Fitting a nanobody to a strand-and-loop surface of 5-hydroxyisourate hydrolase

This site on an alphaproteobacterial 5-hydroxyisourate hydrolase posed a problem of mixed chemistry. Its strands and loops set aromatic and aliphatic side chains right beside acids and amides. Covering the nonpolar groups is generally favorable, but burying their polar neighbors costs energy unless the binder replaces the hydrogen bonds they made with water.

The target sequence was: MGKLTTHVLDVAKGLPAAGLRLELFSLSEDNKTFITNQTTNKDGRCEQPLAQGDQFPKGIYQIEFNVGDYFKSGSAKLPGFLGIVPVQFFVENVEENYHVPLIVSPYSYSTYRGS

The starting nanobody was: EVQLVESGGGLVQPGGSLRLSCAASGRTFRTNVMAWFRQAPGQEREFVAGIYLYNDKPLYADSVRGRFTNSRDNSKNTLYLQMNSLRAEDTAVYYCAAGRASVNSDTVKPSDIDYWGQGTLVTVSS

Predicted structure:
Amino acid sequence: MGKLTTHVLDVAKGLPAAGLRLELFSLSEDNKTFITNQTTNKDGRCEQPLAQGDQFPKGIYQIEFNVGDYFKSGSAKLPGFLGIVPVQFFVENVEENYHVPLIVSPYSYSTYRGS
Amino acid sequence: EVQLVESGGGLVQPGGSLRLSCAASGRTFRTNVMAWFRQAPGQEREFVAGIYLYNDKPLYADSVRGRFTNSRDNSKNTLYLQMNSLRAEDTAVYYCAAGRASVNSDTVKPSDIDYWGQGTLVTVSS
């Protein structure tokens, strides 16, 4: 049974992004439905999969990373260029694992499907 | 604020059936589950049945599995509990509840609940 996981790297520090809040949504037609939220641990990962098994059917999902609040917690008055970083993806094969990491700095991000 | 209003409670004979309804209104602040709990006199509230809002996956306590069916009417934001084959031990005040449970769990705990209804009494008695 497949799992959805993530990993957040703060490339400005060269370290995992600890304490970064994120939310998972299911998307359909005109609806965006909340599934769960988590906060990254010291390794930049969530303690549990964001979804798995029967909770993770085929469909369109979006992880919303609160990057803005994460960089504000560093006590510097950084300009708030990035706020919520949405990553939308399609889950077709429910038996597969989906790893959707985020590489982030104050002014840029990238993502890909990892393993 | 979410408001939950239960209805459908009553007196029924053993082996009988009842259908409870829970009408939900107001804003849902990151709620992912609705559930039924029950409380018999002198006991703590116990989980009965739940349903995840994003995929309608039902959850059941072992004591009611096969006898109770949980469902939801999306157009009216109403949660239903069909209770069949009722027994004397099902007598309790039934509460509708809404909250945020781990999607990796097979149960819902009272600590997961942000909003409670007022309750509806179900009495199973000859």
């Amino acid at each position: 049974m497949g799992k959805l996981t993530t990993h957040v790297l703060d490339v400005a520090k060269g370290l995992p992004a600890a304490g970064l809040r994120l939310e998972l949504f299911s998307l359909s037609e005109d609806n965006k439905t909340f599934i769960t939220n988590q906060t990254t641990n010291k390794d930049g990962r969530c303690e549990q999969p964001l979804a798995q098994g029967d909770q993770f059917p085929k469909g369109i999902y979006q992880i919303e990373f609160n990057v803005g609040d994460y960089f504000k917690s560093g006590s510097a008055k950084l300009p708030g260029f990035l706020g919520i970083v949405p990553v939308q993806f399609f889950v077709e094969n429910v038996e597969e694992n989906y790893h959707v990491p985020l590489i982030v700095s104050p002014y840029s991000y990238s993502t890909y499907r990892g393993s | 604020e979410v408001q939950l209003v239960e209805s459908g409670g009553g007196l029924v004979q053993p082996g009988g059936s009842l259908r409870l309804s829970c009408a939900a209104s107001g804003r849902t602040f990151r709620t992912n589950v609705m559930a039924w709990f029950r409380q018999a006199p002198g006991q703590e509230r116990e989980f009965v049945a739940g349903i995840y809002l994003y995929n309608d996956k039902p959850l059941y306590a072992d004591s009611v599995r096969g006898r109770f069916t949980n469902s939801r009417d999306n157009s009216k934001n109403t949660l239903y509990l069909q209770m069949n084959s009722l027994r004397a031990e099902d007598t309790a005040v039934y509460y509708c509840a809404a909250g945020r449970a781990s999607v990796n769990s097979d149960t819902v705990k009272p600590s997961d609940i942000d909003y409670w209804g007022q309750g509806t009494l179900v009495t199973v008695s000859s």

The structures were all predictions, and each verdict on whether an edit helped, hurt or preserved binding came from computation rather than measurement. Residues are numbered sequentially along each chain, not by an antibody scheme. A script made each variant from the incumbent, the best design up to that point.

In the starting model, CDR1 lay over the target's F34, with binder R30 also touching F25 and forming a salt bridge to E23. In CDR2, Y52, Y54 and N55 gathered around the target's Q55, and K57 rested against its D54. CDR3 stretched from the target's F34, met by R100, across its I35 and T36, met by V103, to its Q48 and Q52, met by N104.

The first variant, Y54F, ranked worse than the starting design. The tyrosine had lain against the target's T33, I35 and Q55 and hydrogen-bonded to both the side chain and backbone of Q55. Phenylalanine lacks the hydroxyl, so lost polar anchoring was a plausible cause, although the model could not place this variant reliably.

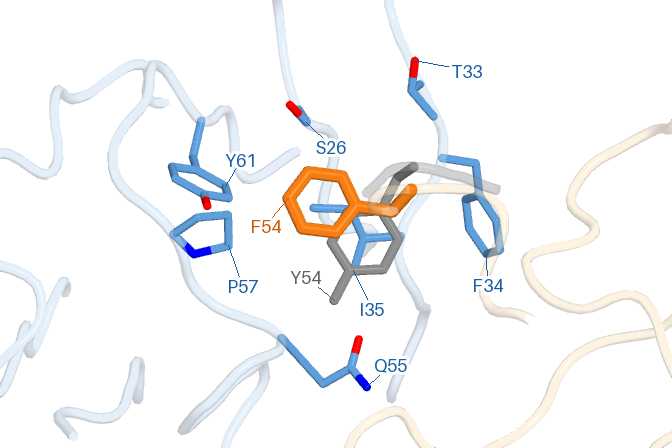
Binder Y54F near target T33, I35 and Q55, with the old side chain gray, the new one orange and target residues blue. Only one of the repeated predictions is pictured each time, with dashes for its possible hydrogen bonds; only those that persist from model to model count as bonds in the text.

With Y52K+Y54R+N55D, computed binding fell sharply. All three original residues had contacted the target's Q55, and the edits replaced two rings and a neutral amide with charges. Those would probably be costly to bury there, but no dependable complex emerged and the edits could not be judged separately.

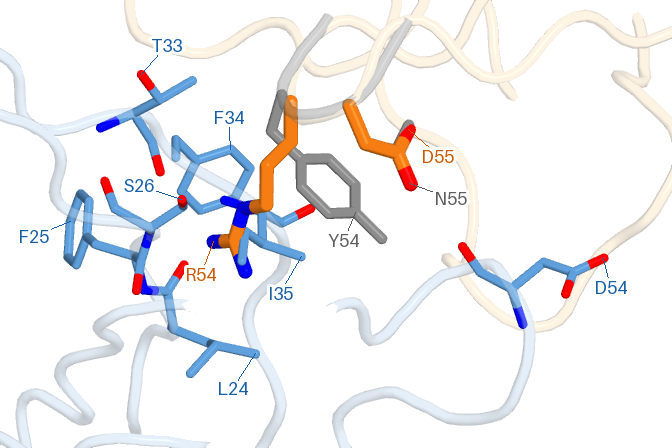
Binder Y54R and N55D, laid onto the earlier design's pose, near target T33, I35 and D54.

T31L+N55Q also made predicted binding much weaker. T31 in CDR1 had only grazed the target's F34, whereas binder N55 had hydrogen-bonded to target Q55. Glutamine keeps the amide but carries it farther out, which may have spoiled that geometry. With the pose uncertain, the bulkier leucine could equally have been responsible.

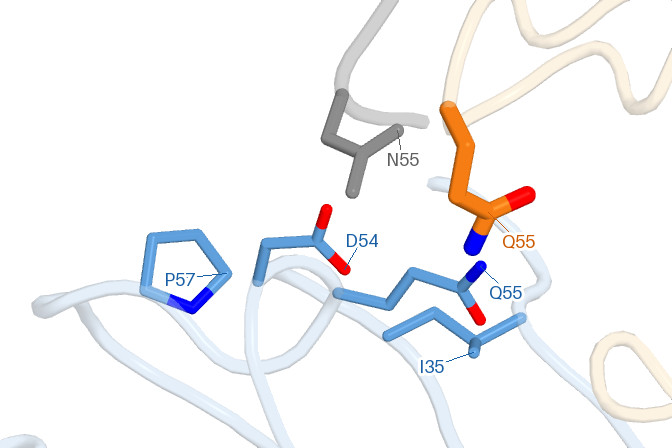
Binder N55Q with target I35, D54, Q55 and P57.

The variant N55D+R100H was far less likely to bind, by the model, and had no well-defined pose. Aspartate cannot donate a hydrogen bond as binder N55 could to target Q55, and it would bring negative charge near the target's D54. Histidine shortened a side chain that had reached the target's F34. Either might have mattered.

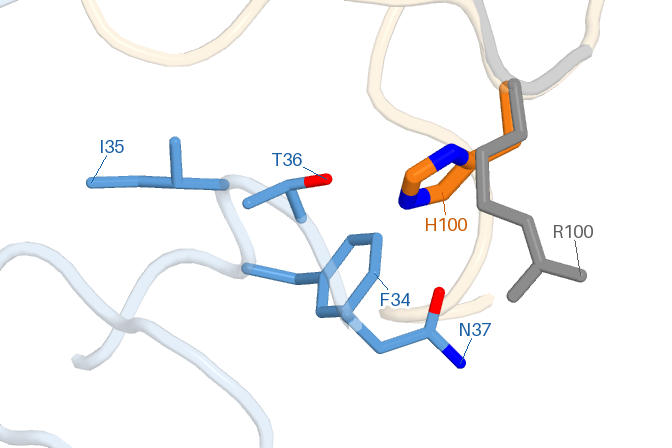
Binder R100H, laid onto the earlier design's pose, beside target F34, I35, T36 and N37.

Y52V weakened the modelled interaction. The tyrosine ring had rested against the target's Q55, and a short, branched valine probably could not offer the glutamine the same broad surface. That remained an inference, since the variant's placement was unreliable.

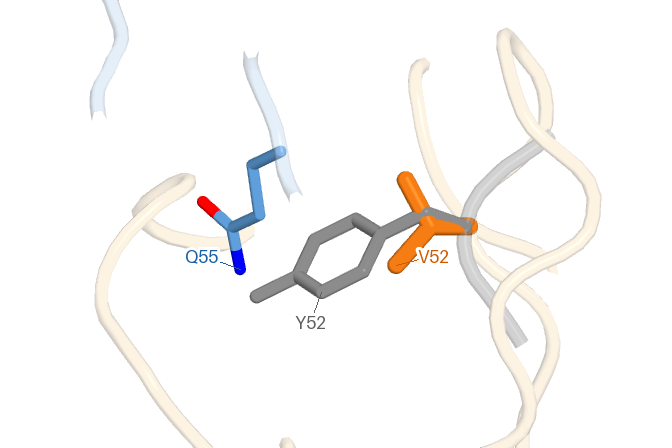
Binder Y52V beside target Q55.

After R100K, computed binding went up. Lysine kept the contact that arginine had made with the target's F34 and added a hydrogen bond to its N37. The flexible chain apparently let the methylenes stay by the ring while the amino group found the amide. This variant became the incumbent, and K100 was carried forward.

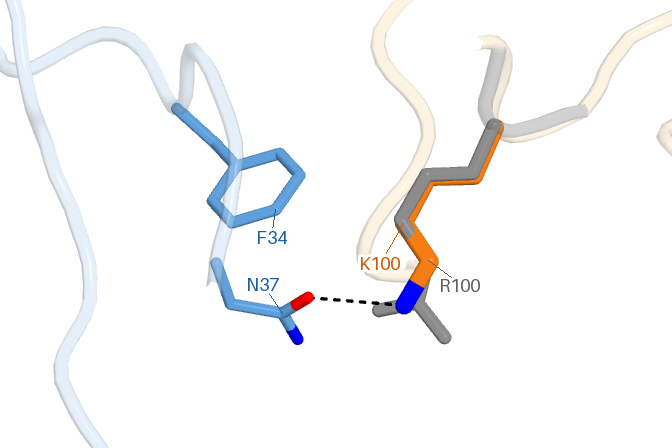
Binder R100K with target F34 and N37.

S102I+V103Y ranked far below the new incumbent. In CDR3, S102 had just brushed the target's Q48, and in the incumbent's model V103 sat loosely among target I35, T36, L50, A51 and Q55. Tyrosine may have been too large for that space, or isoleucine a poor neighbor for Q48. No credible pose was available to decide.

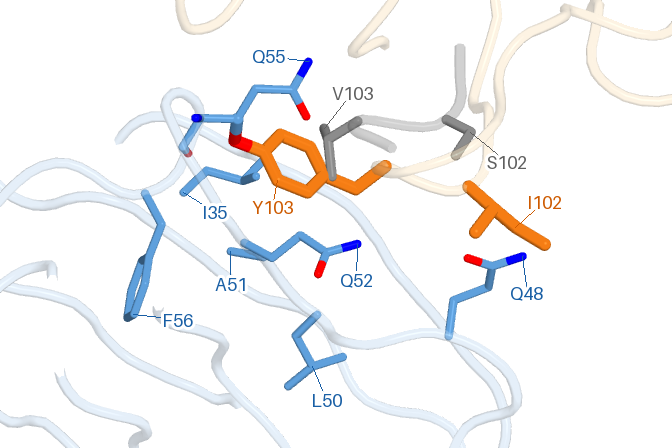
Binder V103Y and S102I among target I35, Q48, L50, A51 and Q55.

For N32K+Y52F+S102D, predicted binding was much weaker and the docking uncertain. Binder N32 had touched the target's F34 and hydrogen-bonded to the backbone of its I35, a close fit that a long lysine would be unlikely to reproduce. The variant also removed a hydroxyl near target Q55 and put an acid near target Q48, so no single cause stood out.

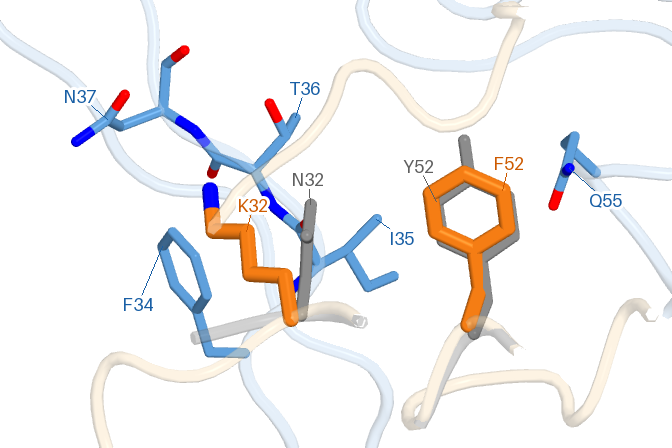
Binder N32K and Y52F, laid onto the earlier design's pose, near target F34, I35 and Q55.

Y52W+Y54F left computed binding about level. Tryptophan took over the tyrosine's contact with the target's Q55. F54 lay against target I35 and Q55, but gave up the contact with T33 and the hydrogen bonds to Q55. The broader indole may have made up for those losses. The incumbent stayed.

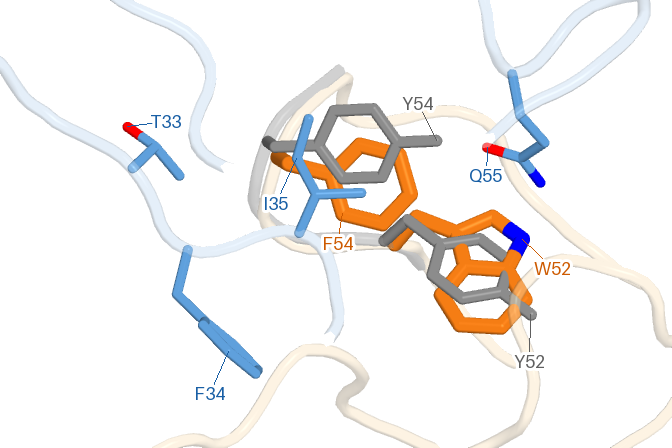
Binder Y54F and Y52W with target T33, F34, I35 and Q55.

Y54F alone, now on the K100 background, ranked worse. It again removed the hydroxyl that had bonded to the target's Q55, and again the complex could not be placed with confidence. Since the preceding variant differed only in having W52, the comparison suggested that tryptophan could offset this edit.

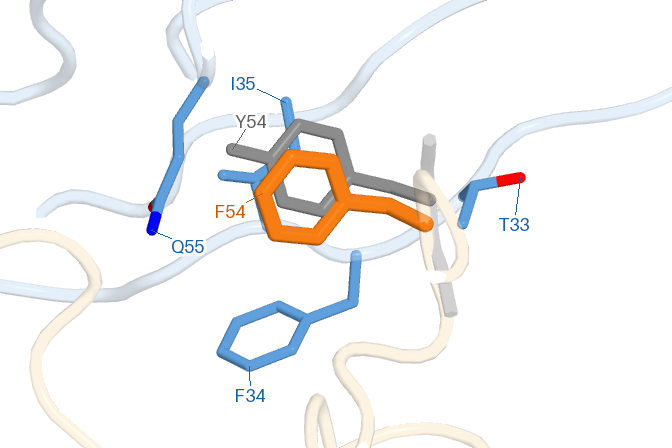
Binder Y54F beside target T33, F34, I35 and Q55.

With Y54F+S102N+V103I, the modelled interaction was essentially unchanged. F54 kept only the contact with the target's I35, N102 hardly reached its Q48, and binder K100 lost the hydrogen bond to target N37. However, I103 settled against target T36, A51 and Q55, with a hydrogen bond from its own backbone to Q55. That firmer seating plausibly balanced the losses, but none of these edits was kept at this point.

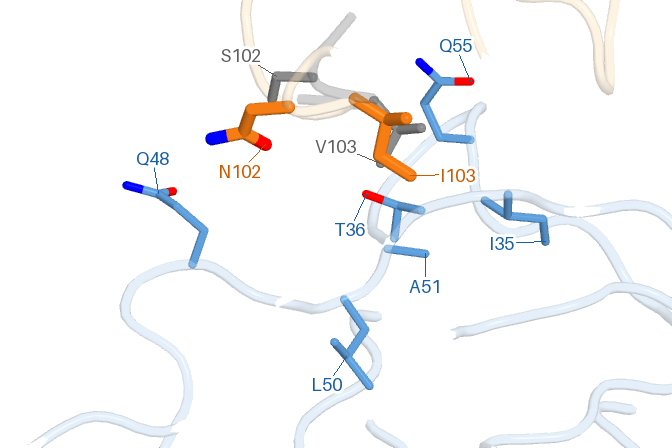
Binder V103I and S102N with target I35, T36, Q48, A51 and Q55.

N104L ranked about the same as the incumbent and did not replace it. The asparagine had hydrogen-bonded to the target's Q48 and Q52 and to the backbone of its P49. Leucine made nonpolar contact with Q48, A51 and Q52 instead. Glutamine offers methylenes as well as an amide, which may explain why this patch accepted either chemistry.

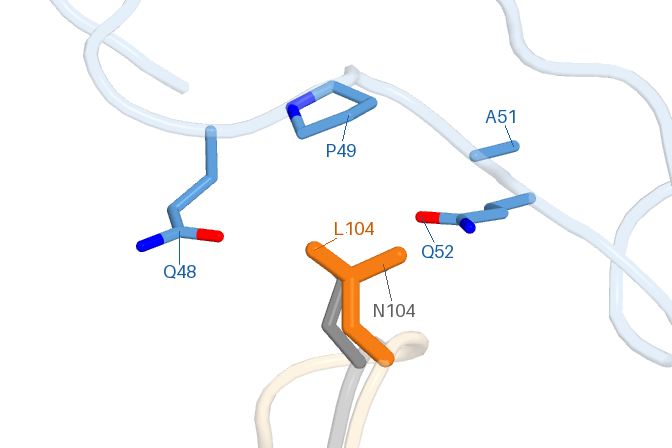
Binder N104L with target Q48, P49, A51 and Q52.

Computed binding dropped steeply with Y54K+N104R, and no trustworthy pose was found. Lysine removed the ring from the target's T33 and I35, along with the hydroxyl bonded to its Q55. Arginine put a long cation where a compact amide had fitted between target Q48 and Q52. Neither patch offered an obvious partner for a buried charge, though the edits were not separated.

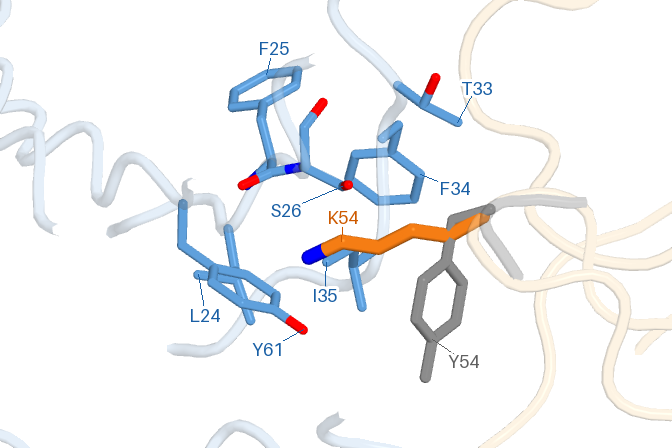
Binder Y54K, laid onto the earlier design's pose, near target F25, T33, F34 and I35.

Y52R+K100R gave a variant much less likely to bind, by the model, with no settled position on the target. Restoring R100 undid the edit that had brought a hydrogen bond to target N37. Arginine had been workable there in the starting design, so losing the ring against target Q55 probably contributed as well.

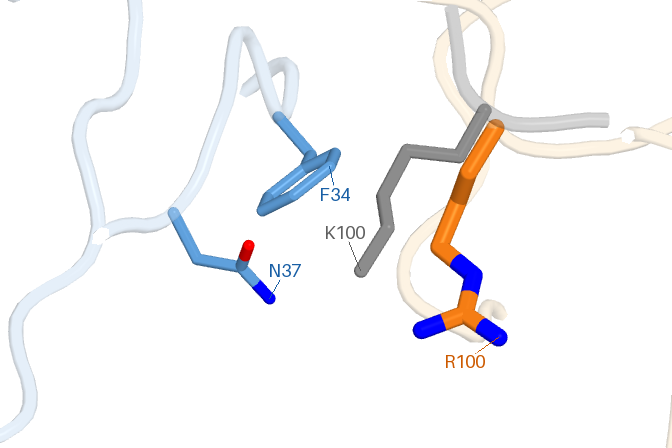
Binder K100R with target F34 and N37.

Y52W+V103I strengthened the modelled interaction. W52 kept an aromatic face against the target's Q55. Where valine had made only glancing contacts, I103 pressed against target I35 and A51, and its backbone hydrogen-bonded to Q55. Binder N104 lost its close packing with target Q52. Slightly larger side chains of the same character seemed to fill the site better, although the gain could not be assigned to either alone. Both joined K100 in the new incumbent.

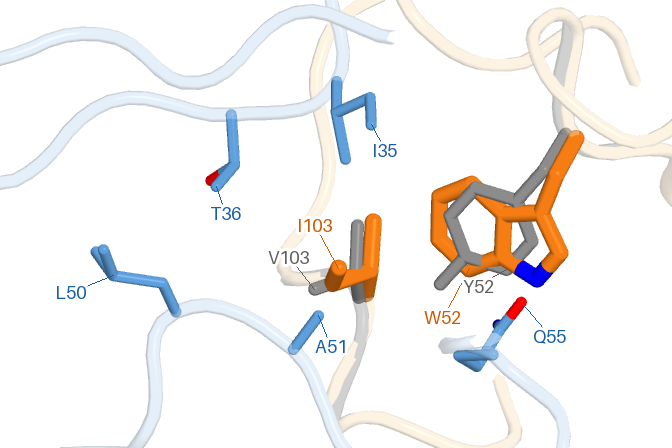
Binder V103I and Y52W with target I35, T36, L50, A51 and Q55.

On that background, Y54F+S102N+N104L ranked better. F54 exchanged the tyrosine's hydrogen bonds and its contact with target T33 for nonpolar contact with target I35 and Q55. L104 likewise gave up hydrogen bonds to lie against target Q48, A51 and Q52. N102 now hydrogen-bonded to target Q48, which the serine had scarcely reached, and binder I103 gained contact with target T36.

One reading was that N102 took over as the polar partner of target Q48, letting leucine cover nonpolar surface at less cost, while W52 and I103 cushioned the loss of the hydroxyl. Only the combination was shown to help here, and all three edits entered the incumbent.

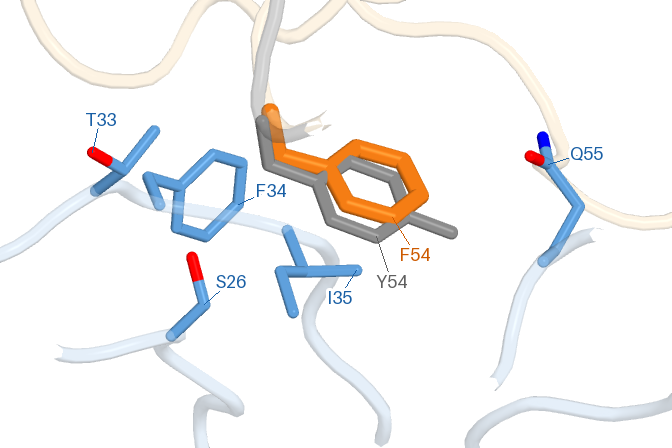
Binder Y54F with target S26, T33, F34, I35 and Q55.

W52N+K57Y made predicted binding far weaker. Asparagine removed the indole from the target's Q55, and tyrosine removed the charge with which binder K57 formed a salt bridge to target D54 in the incumbent. Either loss could have loosened CDR2, but the new pose was too uncertain to say which mattered more.

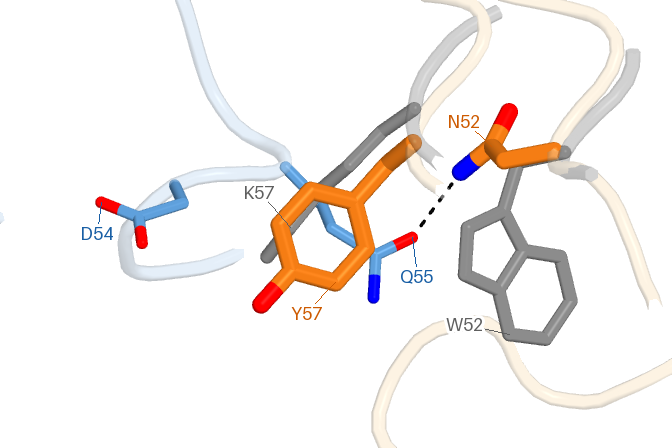
Binder K57Y and W52N with target D54 and Q55.

The best design overall was therefore Y52W+Y54F+R100K+S102N+V103I+N104L. It ranked far better than the start, and its interface was predicted with confidence.

Its sequence was: EVQLVESGGGLVQPGGSLRLSCAASGRTFRTNVMAWFRQAPGQEREFVAGIWLFNDKPLYADSVRGRFTNSRDNSKNTLYLQMNSLRAEDTAVYYCAAGKANILSDTVKPSDIDYWGQGTLVTVSS

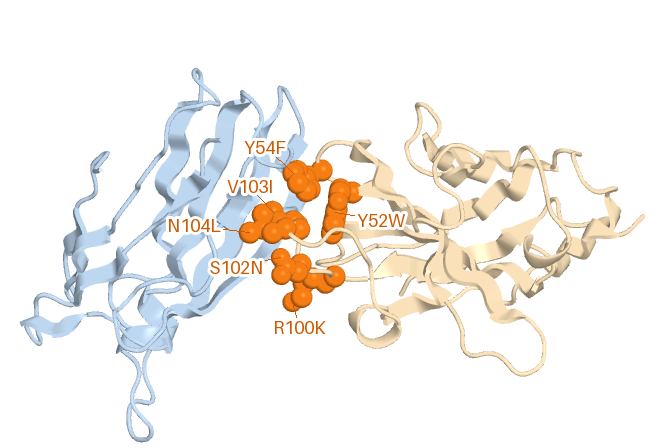
The whole final complex, with the target pale blue, the binder pale orange and the side chains that differ from the start as orange spheres.

The predictions favored a binder that surrounded the target's Q55 and covered the neighboring I35 and A51. That meant an aromatic residue at binder position 52, tryptophan in the best design, another ring at 54, asparagine at 55 and isoleucine at 103. Phenylalanine at 54 held up only alongside W52 or the N102 and I103 pair, and otherwise tyrosine was preferred. Position 104 accepted asparagine or leucine, with leucine featuring in the best design while N102 supplied a hydrogen bond to target Q48.

Around that center, the best model retained salt bridges from binder R30 to target E23 and from binder K57 to target D54, as well as the bond from binder N32 to the backbone of target I35. R30 was never varied, and the other two were changed only in combinations. Lysine was favored over arginine at binder position 100, beside target F34, although its bond to target N37 was absent from the final model.

The predictions argued against small residues at binder position 52 and, with less certainty because the edits came in groups, against charges at 52 or 54, replacing N55, or putting a bulky ring at 103. They favored modest gains in nonpolar contact, with polar partners kept for the target's glutamines and acids.